Designing a minibinder against a Streptomyces RidA family protein

Target, a RidA family protein: MTEKITRLNPEQLHATPGYHHITVVEAGRTAYLAGQCPLDRNGDLVGPGSLETQVDQVVANALTALAAANAQPQHVVRSVIYVRSDERDVLGAAWHRLTDSALGPAFTTASTLLGVSQLGFAGQLVELDLTVALPD

Starting binder, 73 residues: NNDNEGLSEEEQNERAIEQFIKAMTKRLAEILEAAAEGEGEEAEKQFEESLDILMLNATAFMAIMEAALAQQQ

The predicted pose of the binder on its target:
């Protein structure tokens, strides 16, 4: 059977910590998830001041969105991770917590990790942008 | 050839379940360790918040698996 999602790391590019430089997706339906934020169902921030708690809430929200889209973490073909920080160690902590989570397979395809000065909700420390190749 | 290390859909599902179990086990252990170290109202609030989020993760993953099974009929 032909693979729907192919992951490639050319030898000419640097080694990656779990993600792949290239993700190739066969034709099919694509879901674009809105940025997942560390808010509960009422729109209230969960875990003020706590990156760890906010990552956990964002993971829960992303899994909920995937379920609603009839998709699984391994169907994520592109992820962008925004962390409100100018410290590399903080970005690394967010990355590791995400990759160690139930959403971990989502971070084996094309991925971008960025530190930013601000995010859209008050007190927000992390946001996750996911693109999904839906199973048929 | 563009799928050097492609896994079958079944193999991918098995790995996703394994990752879920590993993640939930690790997170539960962390929550219990933090609870053993803390006392008072703030520690109780943190413990309950952490458990609530753990349960959200579990509920969402179960929904993912249920939807996947419904798609296979």
């Amino acid at each position: 059977m032909t693979e729907k999602i192919t992951r490639l790391n050319p030898e000419q590019l640097h080694a990656t910590p779990g993600y792949h430089h290239i993700t190739v997706v066969e034709a099919g339906r694509t879901a674009y998830l809105a940025g997942q934020c560390p808010l509960d169902r009422n729109g209230d921030l969960v875990g003020p001041g706590s990156l760890e708690t906010q990552v956990d809430q964002v993971v829960a929200n992303a899994l909920t969105a995937l379920a609603a889209a009839n998709a699984q973490p391994q169907h994520v073909v592109r992820s962008v991770i925004y962390v409100r920080s100018d410290e590399r160690d903080v970005l690394g902590a967010a990355w590791h917590r995400l990759t160690d989570s139930a959403l971990g397979p989502a971070f084996t395809t094309a991925s971008t990790l960025l530190g930013v000065s601000q995010l859209g909700f008050a007190g927000q420390l992390v946001e996750l942008d996911l693109t999904v190749a839906l199973p048929d | 050839n563009n799928d050097n290390e492609g896994l079958s859909e079944e193999e991918q599902n098995e790995r996703a379940i394994e990752q879920f179990i590993k993640a939930m086990t690790k997170r539960l252990a962390e929550i219990l360790e933090a609870a053993a170290e803390g006392e008072g109202e703030e520690a109780e609030k943190q413990f309950e918040e952490s458990l609530d989020i753990l349960m959200l993760n579990a509920t969402a993953f179960m929904a993912i698996m249920e939807a996947a099974l419904a798609q296979q009929q």

The binder's two helices lie against a largely helical face of the target. Helix 1 meets target Q72, Q74 and the stretch from R97 to P105, while helix 2 runs from V46 past D56, L63 and T64 to P73. Nothing here was measured: all structures and binding effects are computed predictions. Each candidate is compared with the baseline, the best design up to that point.

1. Binder A67, in helix 2, rests against target N70. Which way does A67Q move binding? Prediction: In neither direction. The glutamine keeps that contact and hydrogen-bonds to the backbone of target A67, but binder N13 loses its bond to target Q72, perhaps cancelling the gain. The baseline stays.

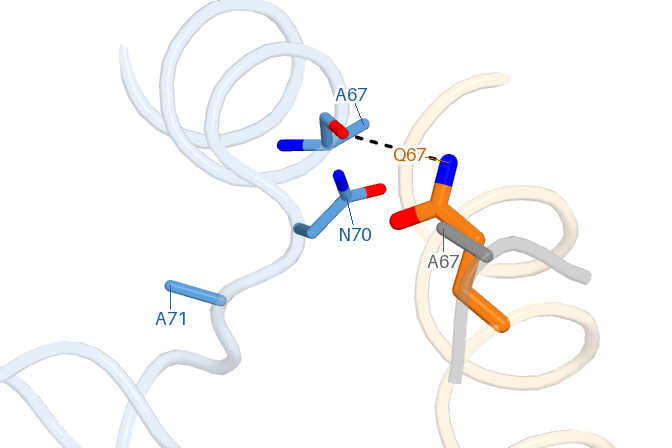
A67Q near target A67, N70 and A71, with the old side chain gray, the new one orange and target residues blue. These views use one predicted model apiece and draw its polar contacts as dashes; the description keeps to bonds found in a majority of the models.

2. Binder Q19, in helix 1, hydrogen-bonds to the backbone of target T99 and S101 and touches P105. With Q19N, would binding remain the same? Prediction: Yes, roughly, so Q19 stays. The shorter amide keeps only the P105 contact, suggesting those bonds are dispensable.

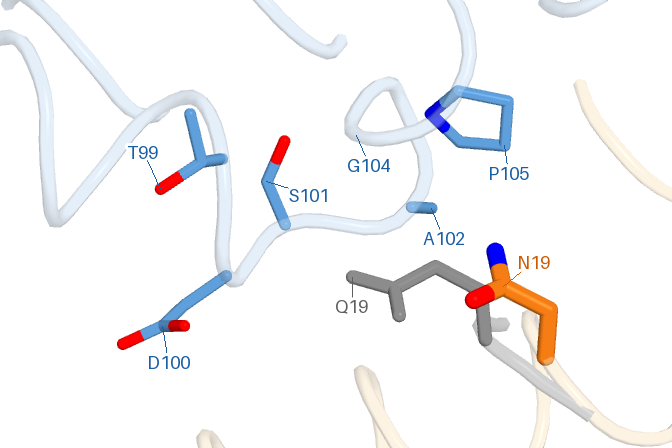
Q19N with target T99 to A102, G104 and P105.

3. Binder A63, in helix 2, grazes target A67. Does A63R make a better or a worse binder? Prediction: Neither, and it is set aside. Arginine also just skims that residue, apparently finding no partner for its charge.

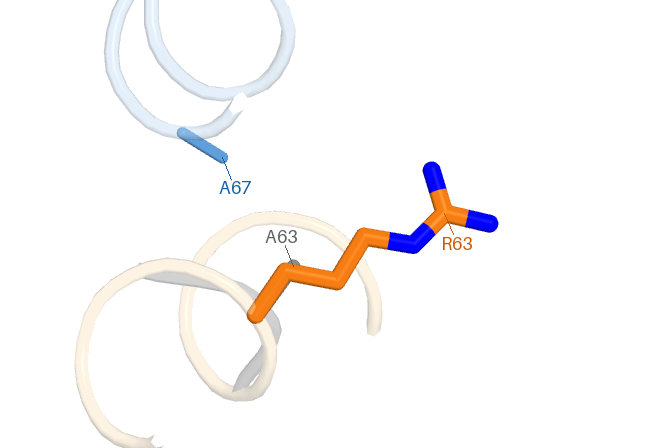
A63R beside target A67.

4. Binder L7, in the N-terminal loop, brushes target E3, and N57, in helix 2, sits against target A60. Do L7Y and N57L leave binding better or worse? Prediction: Far worse, and both are dropped. The binder cannot be placed reliably, so no contacts explain the loss, and either substitution could be responsible.

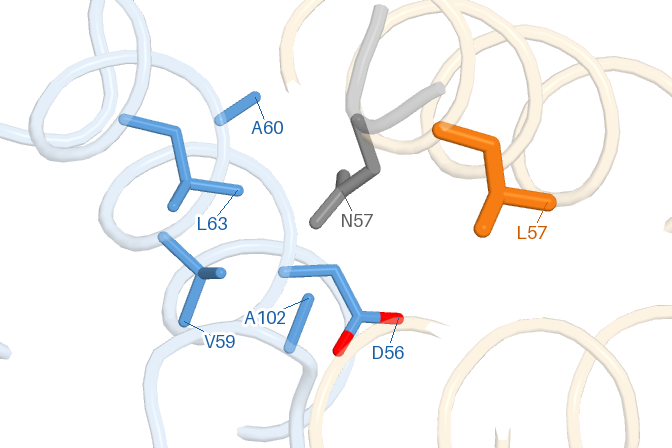
N57L laid onto the earlier pose, with target D56, V59, A60, L63 and A102.

5. Binder A60, in helix 2, nestles against target L63 and T64. Is A60R likely to hurt the interaction? Prediction: Yes, severely, so alanine stays. No dependable binding arrangement emerges. A long, charged side chain probably cannot fit where the helices approach so closely.

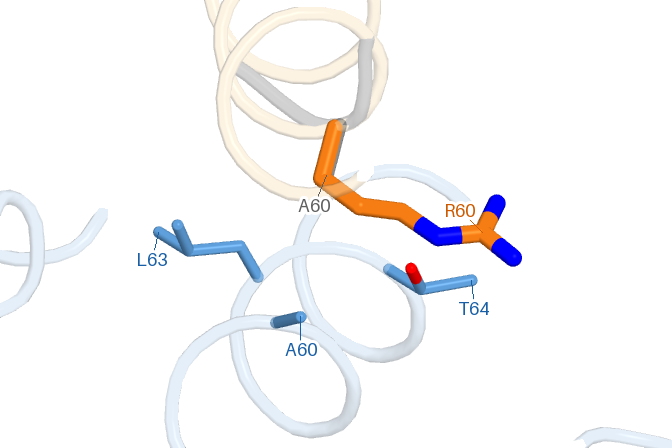
A60R laid onto the earlier pose, with target A60, L63 and T64.

6. Binder A16, in helix 1, lightly touches target Q74 and P105, and Q71, in helix 2, grazes target N70. Which way do A16T and Q71R move binding? Prediction: Upward, and both enter the baseline. Threonine contacts target P73 and hydrogen-bonds to Q74, while arginine bonds to N70's side chain and backbone and reaches P135. Either may help by turning a glancing contact into a polar anchor.

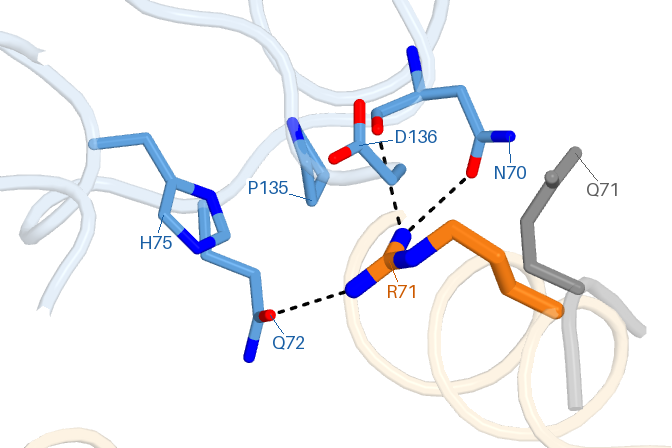
Q71R with target N70, Q72, H75, P135 and D136.

7. Binder N1, at the loop's tip, touches target N9, and L56, in helix 2, lies against target A60. With N1L and L56M, would binding remain the same? Prediction: Yes, about the same, and neither is kept. Leucine finds no stable partner and methionine only skims target Q57 and A60, so the original contacts seem to matter little.

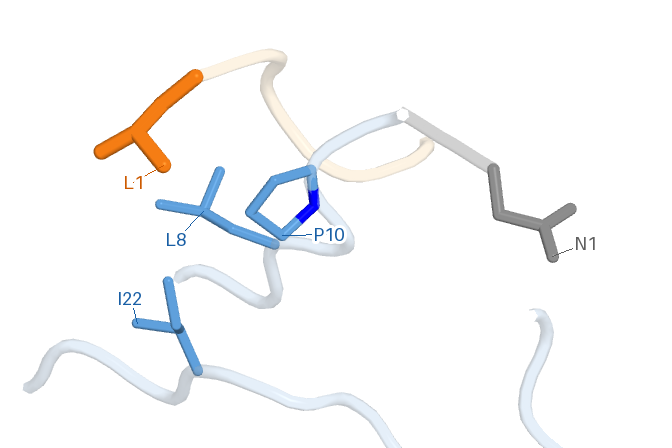
N1L with target L8, P10 and I22, the old binder laid onto the new pose.

8. The backbone of binder G6, in the loop, hydrogen-bonds to target E3, and binder T16 contacts target P73 and bonds to Q74. Do G6N and T16V make a better or a worse binder? Prediction: A worse one, so the baseline stands. Asparagine trades the E3 bond for contact with target T6 and a bond to R7's backbone. Valine touches target Q74 and P105 but has no hydroxyl for bonding. Losing that hydroxyl or glycine's flexibility could explain the decline.

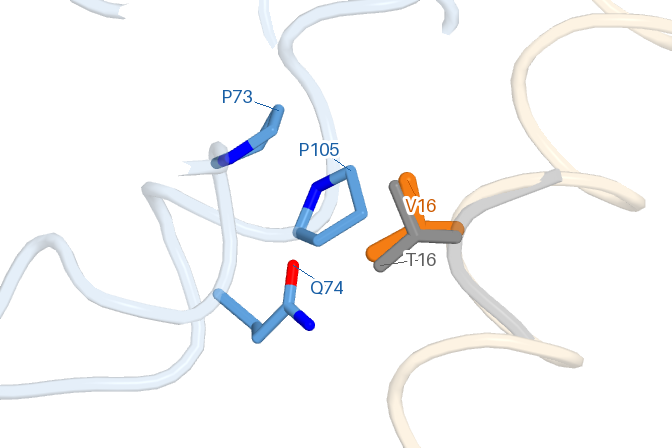
T16V with target P73, Q74 and P105.

9. Binder E5, in the loop, brushes target E3. Does E5N leave binding better or worse? Prediction: Better, and it joins the baseline. Asparagine hydrogen-bonds to the backbone of target R7, and binder N4 now rests on R7 too. The neutral amide probably helps both by donating that bond and by removing a negative charge near target E3.

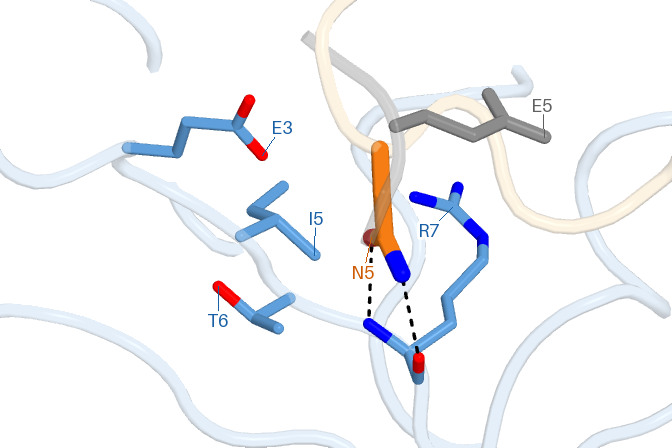
E5N with target E3, I5, T6 and R7.

10. Binder N4, in the loop, rests on target R7, and I53, in helix 2, contacts target V46 and D56. Are N4T and I53M likely to hurt the interaction? Prediction: Yes, greatly, and both are discarded. Threonine hydrogen-bonds to target R7, methionine shifts to D56 and Q57, and binder A60 loses target T64. Helix 2 may be seated less well, though neither substitution is tested alone.

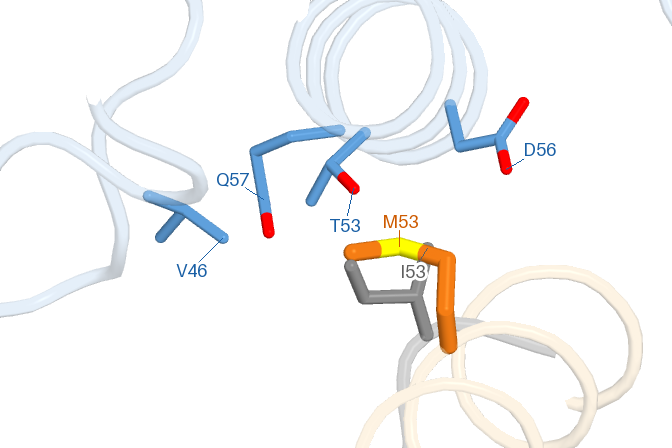
I53M with target V46, T53, D56 and Q57.

11. In the loop, binder N2 touches target T108 and binder N5 bonds to target R7's backbone. Which way do N2E and N5E move binding? Prediction: Downward, so both asparagines remain. E2 has no lasting contact, and E5 merely grazes target E3 again. Undoing the gain of candidate 9 is probably enough to explain this.

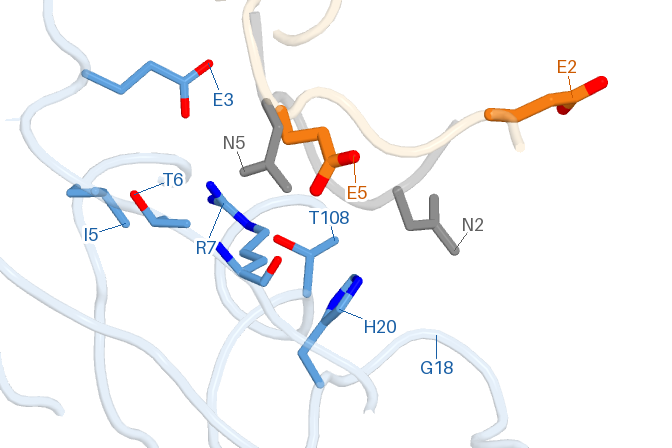
N5E and N2E with target E3, I5, T6, R7, G18, H20 and T108.

12. Binder N4 rests on target R7, while binder N57 bonds to the backbone of target D56 and contacts A60. With N4Y and N57T, would binding remain the same? Prediction: No, it would increase, and both are carried forward. Tyrosine spans target R7, Q74 and P105, and binder N2 gains contact with target G18. Threonine only brushes target A60, L63 and A102. The broad aromatic ring is the likelier contributor, although the pair is not separated.

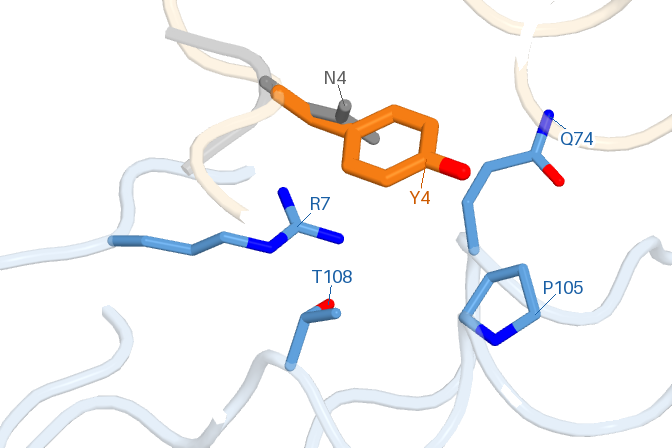
N4Y with target R7, Q74, P105 and T108.

13. Binder A23, in helix 1, sits against target S101. Does A23S make a better or a worse binder? Prediction: Neither, so alanine stays. Serine keeps the contact and bonds to the backbone of target A102, which may only repay the cost of taking its hydroxyl out of water.

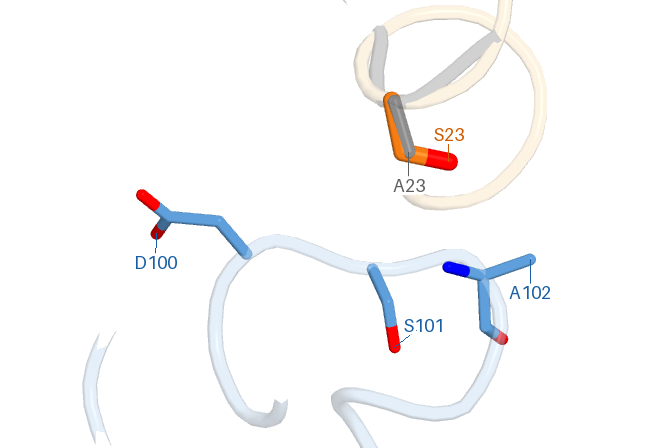
A23S with target D100, S101 and A102.

14. In the loop, binder D3 grazes target H20, and binder N5 touches target R7 and bonds to its backbone. Do D3G and N5P leave binding better or worse? Prediction: Worse, and neither is adopted. Glycine skims target R7 to N9 and H20, while proline holds no contact. Binder N2 loses target G18 and T108, and binder Y4 trades target Q74 for H20. The loop seems to slip without its asparagine anchor, though glycine may share the blame.

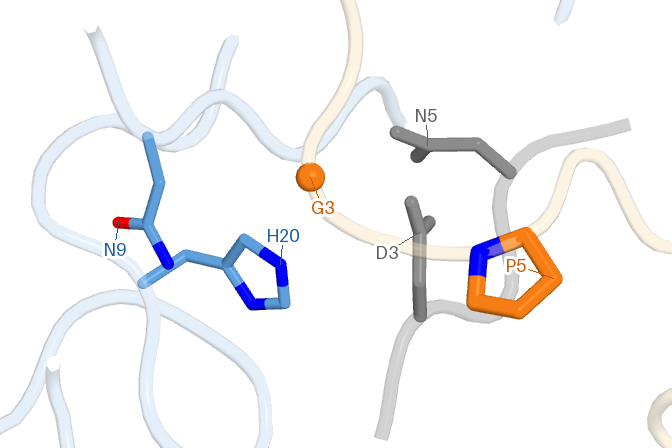
N5P and D3G with target N9 and H20, the old binder laid onto the new pose.

15. Binder N2 contacts target G18 and T108 and hydrogen-bonds to G18's backbone. Is N2D likely to hurt the interaction? Prediction: No, it probably stays the same, and the baseline is unchanged. Aspartate retains just a faint touch on target T108, so this position appears to contribute little.

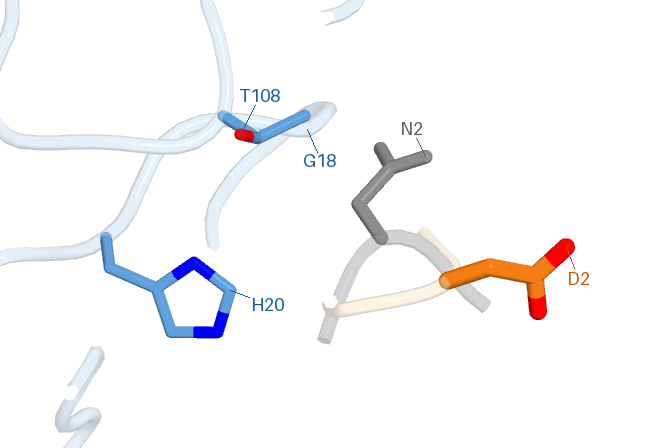
N2D with target G18, H20 and T108.

16. Binder A23 sits against target S101, and binder A67 lightly touches target N70. Which way do A23D and A67D move binding? Prediction: Sharply downward, so both are rejected. Neither aspartate keeps a stable contact, and binder R71 loses its bond to target N70's backbone. Since serine and glutamine, respectively, are tolerated at these positions, negative charge is a plausible cause, perhaps near target D100.

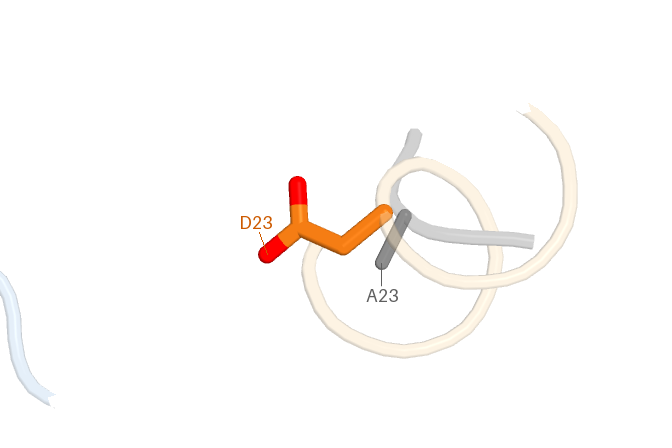
A23D, with the old binder laid onto the new pose and no target residue close enough to draw.

17. Binder Q12, in helix 1, brushes target Q74, and I64, in helix 2, fits against target L63, L66, A67, Q72 and P73. With Q12S and I64L, would binding remain the same? Prediction: Yes, roughly, and neither is kept. Serine hydrogen-bonds to target Q74. Leucine loses target L66 but keeps the rest and bonds to Q72 through its backbone, suggesting that a similar hydrophobic side chain can serve.

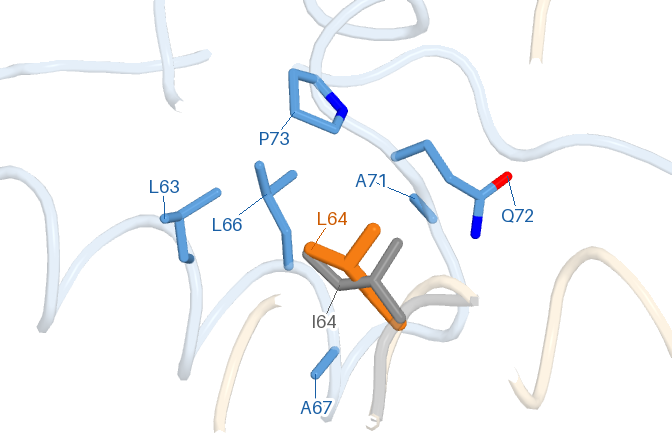
I64L with target L63, L66, A67, A71, Q72 and P73.

18. Binder A63 grazes target A67. Does A63K make a better or a worse binder? Prediction: Neither, and the baseline holds. Like arginine, lysine only skims that residue and probably points toward solvent.

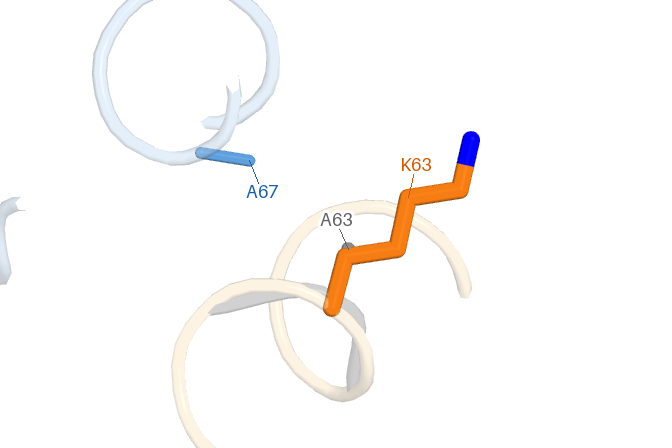
A63K beside target A67.

The best design is candidate 12, carrying N4Y, E5N, A16T, N57T and Q71R. Its interface is modelled with confidence, and it is predicted to bind far better than the starting binder.

Final binder: NNDYNGLSEEEQNERTIEQFIKAMTKRLAEILEAAAEGEGEEAEKQFEESLDILMLTATAFMAIMEAALARQQ

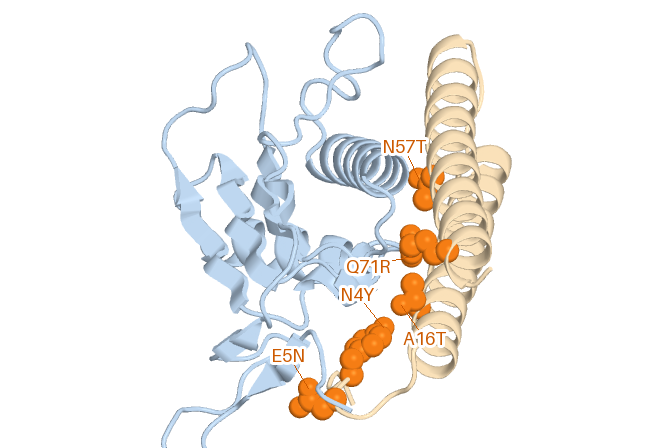
The whole final complex, with the target pale blue, the binder pale orange and side chains that differ from the start as orange spheres.

What does this target want from a binder? In the loop, the predictions favor asparagine at binder position 5 to bond with target R7's backbone, the only gain traced to a single substitution. They also favor, on evidence from paired substitutions, an aromatic ring at 4 across target R7, Q74 and P105, threonine at 16 for target Q74, and arginine at 71 for target N70.

Along the helices, they favor a small side chain at binder 60 and a hydrophobic one at 64, both against the patch around target L63, with a small neutral residue at 23. Binder N13 bonds to target Q72 and Q74, and binder K26 and R27 form salt bridges with target D100 and D56, though these three are never varied. Binder positions 2, 19 and 63 tolerate the single substitutions tried.

The predictions argue against arginine at binder 60 and glutamate at 5. Proline at 5, aspartate at 23 or 67, and the pairs L7Y with N57L, G6N with T16V and N4T with I53M are also best avoided, although blame within each tested pair remains uncertain.